Changing a nanobody's interface with a nonstructural protein of Dulem virus 197

Target sequence: MTIFAIYDLKAKKFVSYYVVDNTADFIRSIVSLVNSGKEENNLVKYSDEFELYKIGVIDSIDGSISALHELVGLLSDFRGAVAHV

Starting nanobody: EVQLQASGGGFVQPGGSLRLSCAASGYTSDYPIMGWFRQAPGKEREFVSAISLRGDPATYYADSVKGRFTISRDNSKNTVYLQMNSLRAEDTATYYCAPSYYFNPSRNSMRPSYWGQGTQVTVSS

Predicted structure:
């Protein structure tokens, strides 16, 4: 399983965490959200203030967690992007 | 861990051709996009080309290389190729491949997750 987190550039801290089985589906859902026009969601309205990170992997057999610090992208960079599966 | 091996660089005269290869070892199924970038001495790394790794291939090119460069893939070998024709002195650079979770076709932009080792391309008479 993969751990993603949203970093708030204004607050200078991580604000949301996601544990997912399918990385490609998750990234596609975030790209879709940013392009949805749903401005009631702060990640859409303020997409230039949030970054998406891959921060860990969980081994499904022994439950061990490996830390990562991989910037996926600024959410405003997802405007008009494709994440084909 | 994923490892990327870029190869196929060399010395070539103007108007010549080279074919670069980017072979991936390890697990790359999380990355739907592979891109080529280049960096000339004293300049910033710049986008060259990208290809989708899943589904029907979609290809993208920087304006400076359209019509001269062709990106392709062989998924059975986990390899992406860059065919470089009609080479010019300004194509001299270190060429890098890099995977990404997304590509923005209107900006010709992607954020590489990590970089492979580069291969040197030198175009000189």
């Amino acid at each position: 399983m993969t751990i993603f987190a949203i970093y708030d550039l204004k607050a200078k801290k991580f604000v949301s965490y996601y544990v997912v089985d399918n990385t490609a589906d998750f990234i596609r859902s975030i790209v879709s959200l940013v392009n949805s026009g749903k401005e009631e969601n702060n990640l859409v309205k303020y997409s230039d203030e949030f970054e998406l990170y891959k921060i860990g992997v969980i081994d499904s057999i022994d439950g061990s967690i490996s830390a990562l610090h991989e910037l996926v992208g600024l959410l405003s960079d997802f405007r008009g992007a494709v994440a084909h599966v | 861990e994923v490892q990327l091996q870029a190869s196929g660089g060399g010395f070539v005269q103007p108007g010549g051709s080279l074919r670069l290869s980017c072979a991936a070892s390890g697990y790359t199924s999380d990355y739907p996009i592979m891109g080529w970038f280049r960096q000339a001495p004293g300049k910033e790394r710049e986008f060259v080309s990208a290809i989708s790794l899943r589904g029907d291939p979609a290809t993208y090119y920087a304006d400076s290389v359209k019509g001269r460069f062709t990106i392709s893939r062989d998924n059975s070998k986990n390899t992406v190729y860059l065919q470089m024709n009609s080479l010019r002195a300004e194509d001299t650079a270190t060429y890098y491949c890099a995977p990404s979770y997304y590509f923005n076709p209107s900006r010709n932009s992607m954020r590489p997750s990590y970089w492979g080792q580069g291969t040197q391309v030198t175009v000189s008479s």

The site spans a target helix bearing Thr23, Ala24 and Ile27, a strand from Glu70 to Gly73, a helical turn from Asp77 to Gly80, and a tail ending in His84 and Val85. The nanobody meets it mainly through its third binding loop, CDR3. Numbering runs sequentially along each chain, without an antibody scheme. All structures and binding effects here are computed, not measured.

The first step changes the binder's CDR3 with Tyr102Met and Phe103Trp, which seems to hurt predicted binding. Tyr102 originally rests against target Asp77, Phe78 and Ala81, while Phe103 hydrogen-bonds to Val82, backbone to backbone. The variant has no reliable placement, so its contacts are unknown.

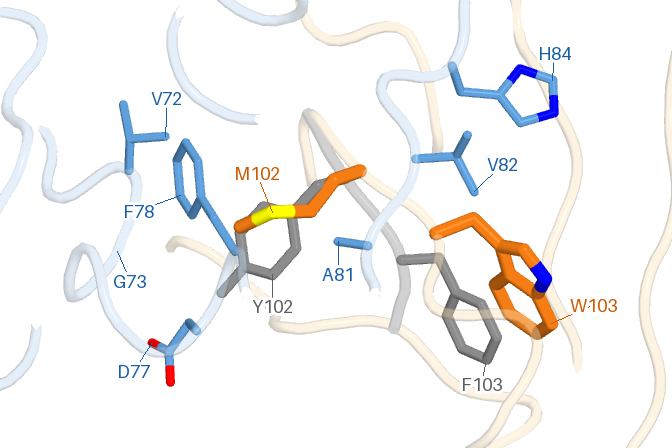
Tyr102Met and Phe103Trp near target Asp77, Phe78 and Val82, with old side chains gray, new ones orange and target residues blue. These views use one predicted model apiece and draw its polar contacts as dashes; a bond that most other predictions lack is treated as absent in the text.

After Arg54Ser in CDR2 and Tyr101Ile in CDR3, predicted affinity stands below that of the starting design. Arg54 lay against target Val85, and Tyr101 covered Thr23, Ile27 and Val72. Smaller side chains may leave these surfaces exposed, but the variant's position is too uncertain to tell.

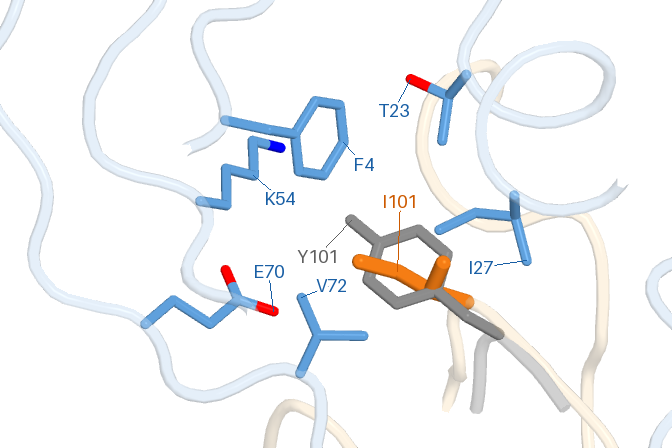
Tyr101Ile beside target Thr23, Ile27 and Val72.

With Tyr102Met and Asn104Ser, predicted affinity decreases. Asn104 had hydrogen-bonded to the backbone of target Asp77 and Arg79, which shorter serine might not reach. Again no dependable complex emerges.

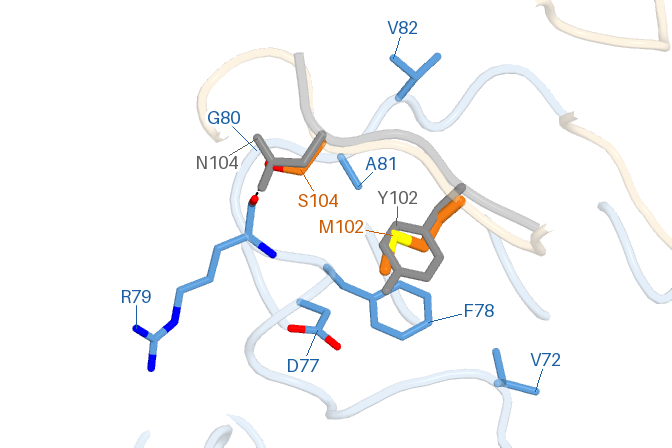
Tyr102Met and Asn104Ser near target Asp77 through Val82.

Adding Tyr101Phe and Tyr102Phe is expected to make binding weaker. Both rings remain and only their hydroxyls go, yet the binder cannot be placed with confidence. At least one hydroxyl may therefore matter.

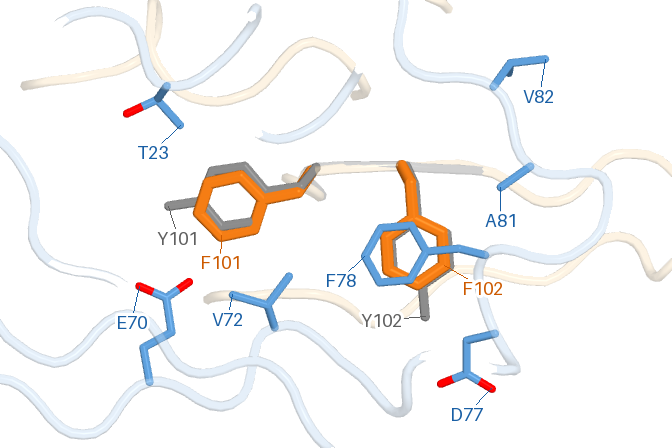
Tyr101Phe and Tyr102Phe near target Glu70, Val72 and Asp77.

The Tyr102Arg and Phe103Leu pair seems to hurt modelled binding. Arginine could in principle pair with target Asp77, but it gives up the flat ring that lay against Phe78. No trustworthy arrangement is found, and the starting design remains the best so far.

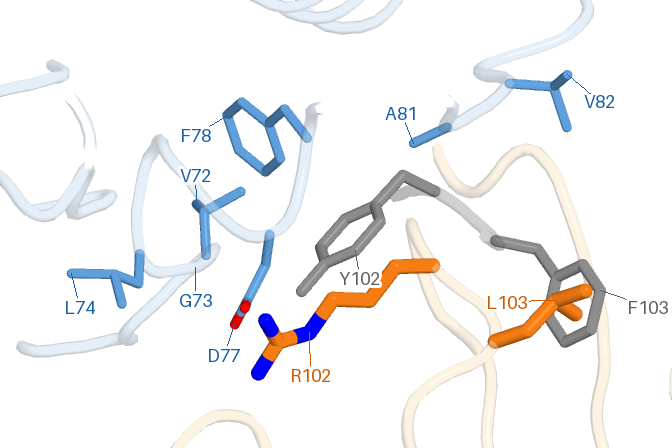
Tyr102Arg and Phe103Leu, laid onto the earlier design's pose, near target Asp77, Phe78 and Val82.

After Pro105Leu and Ser106Glu in CDR3, predicted affinity stands above that of the starting design. Pro105 only grazed the target, and Ser106 made no lasting contact. Leu105 now forms a backbone hydrogen bond with target Gly80 and lies against Val82, while Glu106 rests on Gly80. Unlike proline, leucine has a backbone NH to donate, which may explain the new bond. Both changes are kept.

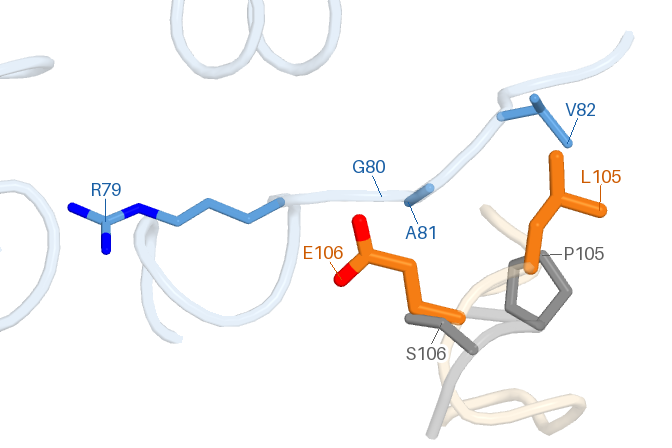
Pro105Leu and Ser106Glu beside target Gly80 and Val82.

With Pro32Ser in CDR1 and Arg54Asn, predicted affinity increases greatly. Ser32 touches target His84 as proline did. Asn54 keeps the contact with Val85 and adds a hydrogen bond to the His84 backbone, so its short amide plausibly helps secure the tail. Binder Asp30 also gains a hydrogen bond to target Thr23. The pair is carried forward, although the credit cannot be divided.

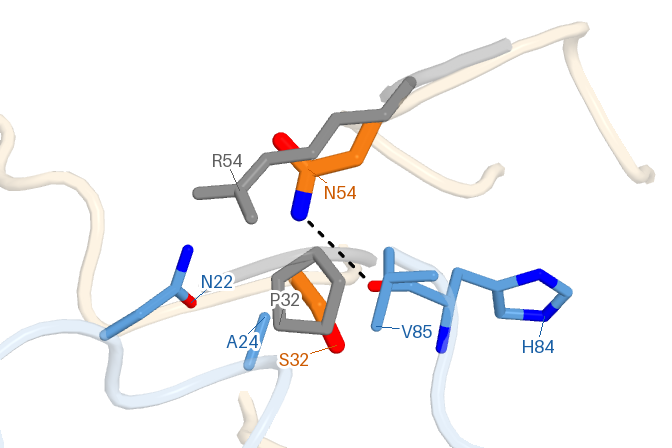
Arg54Asn and Pro32Ser near target Ala24, His84 and Val85.

Adding Ser32Gly and Leu53Arg is predicted to make binding weaker. Glycine, lacking a side chain, hardly reaches target His84, and binder position 53 has no stable contact with either residue there. Asn54 loses its bond to His84, and Tyr102 loses one it had acquired with Asp77, suggesting a disturbance beyond the changed positions.

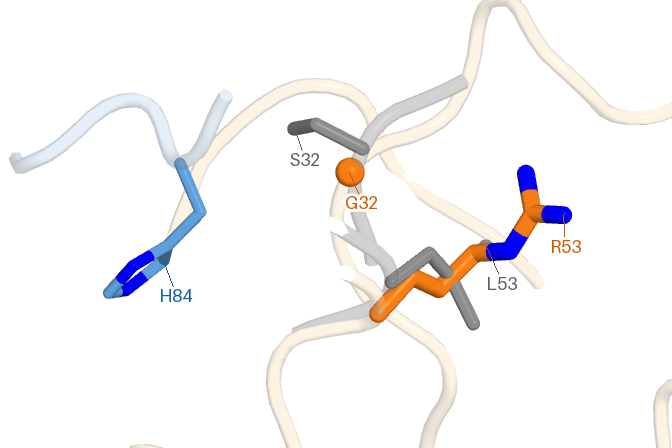
Ser32Gly and Leu53Arg with target His84.

The Tyr101Phe and Asn104Ser pair seems to hurt predicted binding. Phe101 keeps the ring's packing and adds target Phe4, but cannot make the hydrogen bond that Tyr101 now forms with Glu70. Ser104 loses asparagine's bonds to Asp77. The extra nonpolar contact apparently does not repay these polar losses.

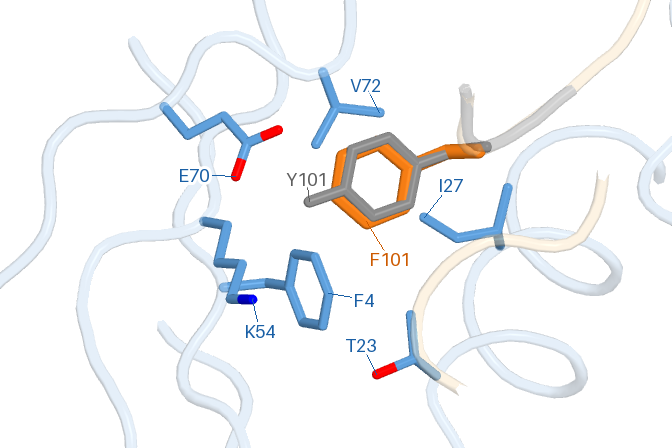
Tyr101Phe among target Phe4, Ile27, Glu70 and Val72.

After Ser32Thr and Arg111Asn, predicted affinity stands above that of the best design so far. Thr32, with its extra methyl, contacts target Ala24 instead of His84. In CDR3, Asn111 bonds to the backbone of Val72, where arginine bonded to that of Leu71. Binder Tyr31 and Ser113 also settle against Glu70, so a closer fit along the strand may contribute. Both changes are kept.

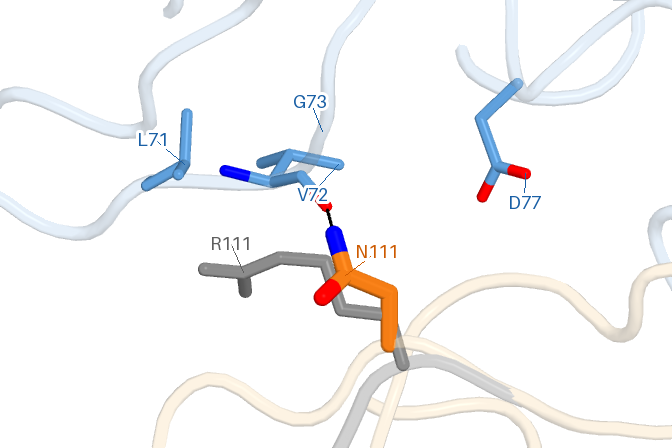
Arg111Asn beside target Leu71 and Val72.

With Ser52Arg and Tyr102Leu, predicted affinity decreases sharply. Ser52 in CDR2 sat against target His84, which the much longer arginine only brushes. Leu102 still touches Phe78 but loses Val72, Ala81 and the hydrogen bond to Asp77. The binder shifts, and Asn54 and Tyr60 both lose their bonds to His84.

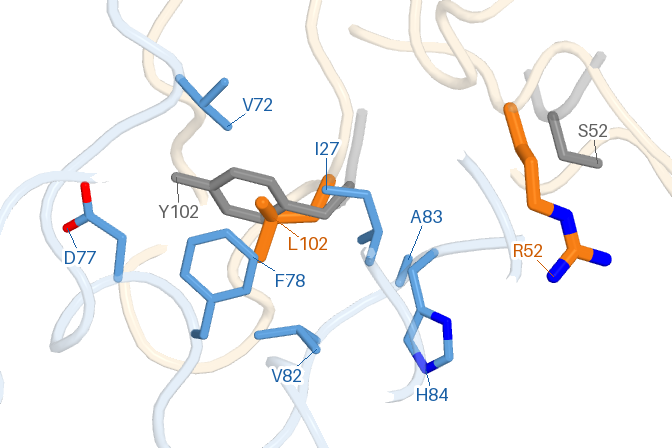
Tyr102Leu and Ser52Arg near target Asp77, Phe78 and His84.

Adding Tyr102Trp and Ser113Lys is expected to make binding much weaker. Tryptophan keeps the nonpolar contacts but loses target Asp77. Ser113, in CDR3, had hydrogen-bonded to Glu70 and the Leu71 backbone. Lysine reaches Val72 instead and forms no salt bridge with Glu70, a reminder that opposite charges need suitable geometry to pair.

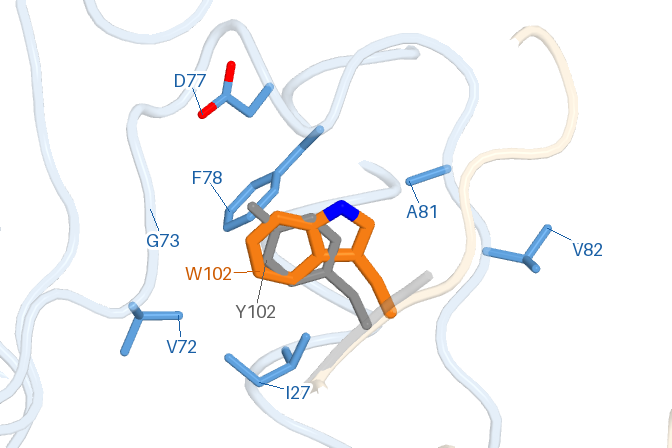
Tyr102Trp near target Val72, Asp77 and Phe78.

The Gly55Ser and Ser113Asp pair seems to hurt modelled binding. Ser55 in CDR2 gains a hydrogen bond to the backbone of target Val85. Asp113, however, gives up serine's bonds and puts a negative charge beside Glu70, a repulsion that probably outweighs the gain.

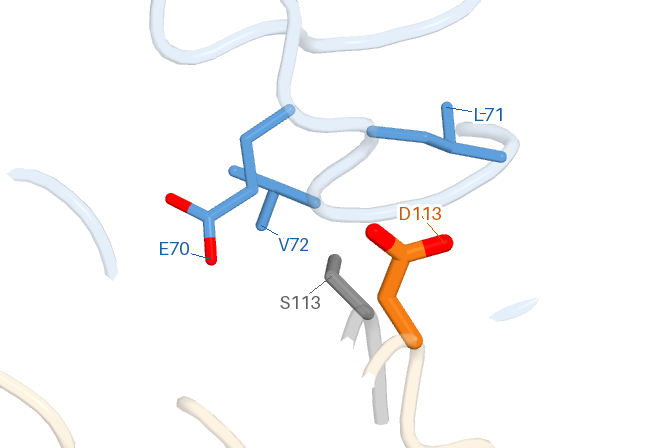
Ser113Asp beside target Glu70 and Leu71.

After Thr32Leu and Ser113Gly, predicted affinity stands below that of the best design so far. Leucine reaches target Ile27 as well as Ala24, but binder Asn54 loses hold of the tail, possibly because of the added bulk. Gly113 has no hydroxyl to offer Glu70, and Tyr101 loses its bond there too.

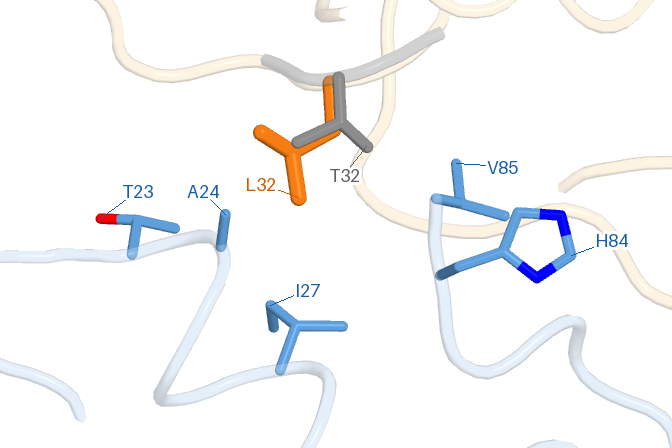
Thr32Leu near target Ala24, Ile27 and His84.

With Asp30Pro and Asn104Asp, predicted affinity decreases greatly. Asp30 in CDR1 had a hydrogen bond to target Thr23 and a salt bridge to Lys54, neither of which proline's ring can supply. Asp104 would replace a hydrogen-bond donor with a negative charge beside Asp77. These remain inferences, since the variant has no reliable placement.

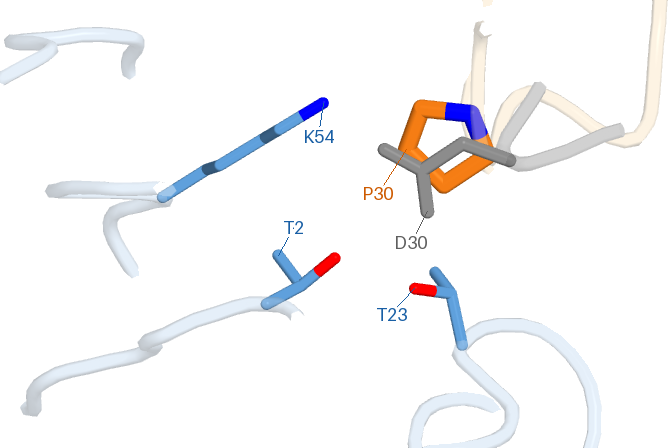
Asp30Pro, laid onto the earlier design's pose, near target Thr2, Thr23 and Lys54.

Adding Tyr31Ser and Tyr114His is predicted to make binding much weaker. Both binder tyrosines lay against target Glu70, with Tyr31 also hydrogen-bonding to it. Neither smaller replacement keeps a lasting contact, which suggests that reach matters here as well as polarity.

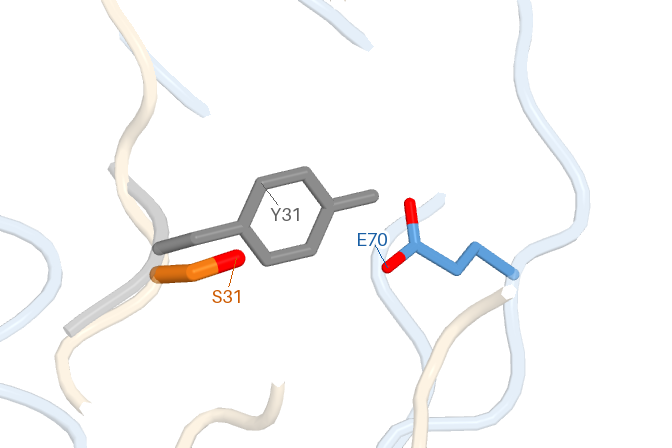
Tyr31Ser with target Glu70.

The Asn54Tyr and Glu106Arg pair seems to hurt predicted binding. Tyr54 still touches target Val85 but loses the bond to the His84 backbone. Arg106 keeps Gly80 and adds contact with Arg79, bringing two positive side chains together. Either effect could be responsible.

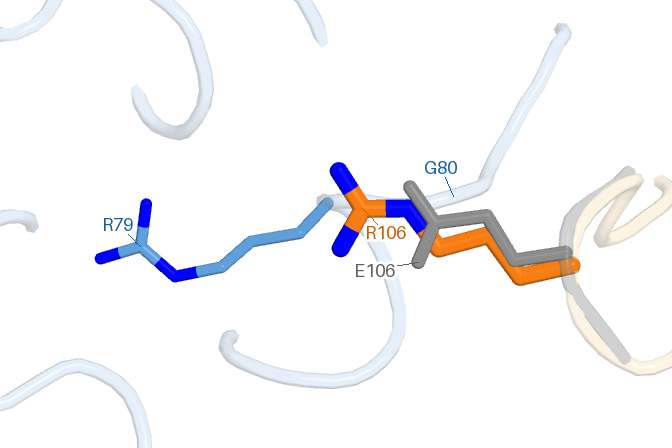
Glu106Arg beside target Arg79 and Gly80.

The best design overall comes from the Ser32Thr and Arg111Asn step. It differs from the start by Pro32Thr, Arg54Asn, Pro105Leu, Ser106Glu and Arg111Asn, and it is predicted to bind far better, with a confidently modelled interface.

Final nanobody: EVQLQASGGGFVQPGGSLRLSCAASGYTSDYTIMGWFRQAPGKEREFVSAISLNGDPATYYADSVKGRFTISRDNSKNTVYLQMNSLRAEDTATYYCAPSYYFNLERNSMNPSYWGQGTQVTVSS

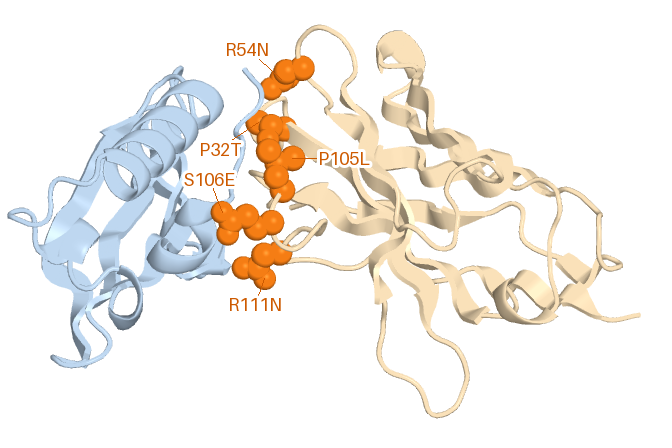
The final complex, with the target pale blue, the binder pale orange and the side chains that differ from the start as orange spheres.

Because the changes come in pairs, each preference is an inference. At the center, the predictions favor tyrosines at binder positions 101 and 102, whose rings cover target Ile27, Val72 and Phe78 while they hydrogen-bond to Glu70 and Asp77. Glu70 is further served by binder Tyr31, Tyr114 and the small hydroxyl side chain of Ser113, and Asp77 by Asn104 and Arg107. Binder Asp30 complements target Lys54.

Along the target's exposed backbone, the predictions favor short amides at binder positions 54 and 111, and backbone pairing through Phe103 and Leu105, with Glu106 alongside. Small polar residues at 32 and 52 suit the region around target Ala24 and His84. The predictions disfavor replacing the interface tyrosines, placing acidic side chains beside Glu70 or Asp77, and adding bulk that costs existing hydrogen bonds.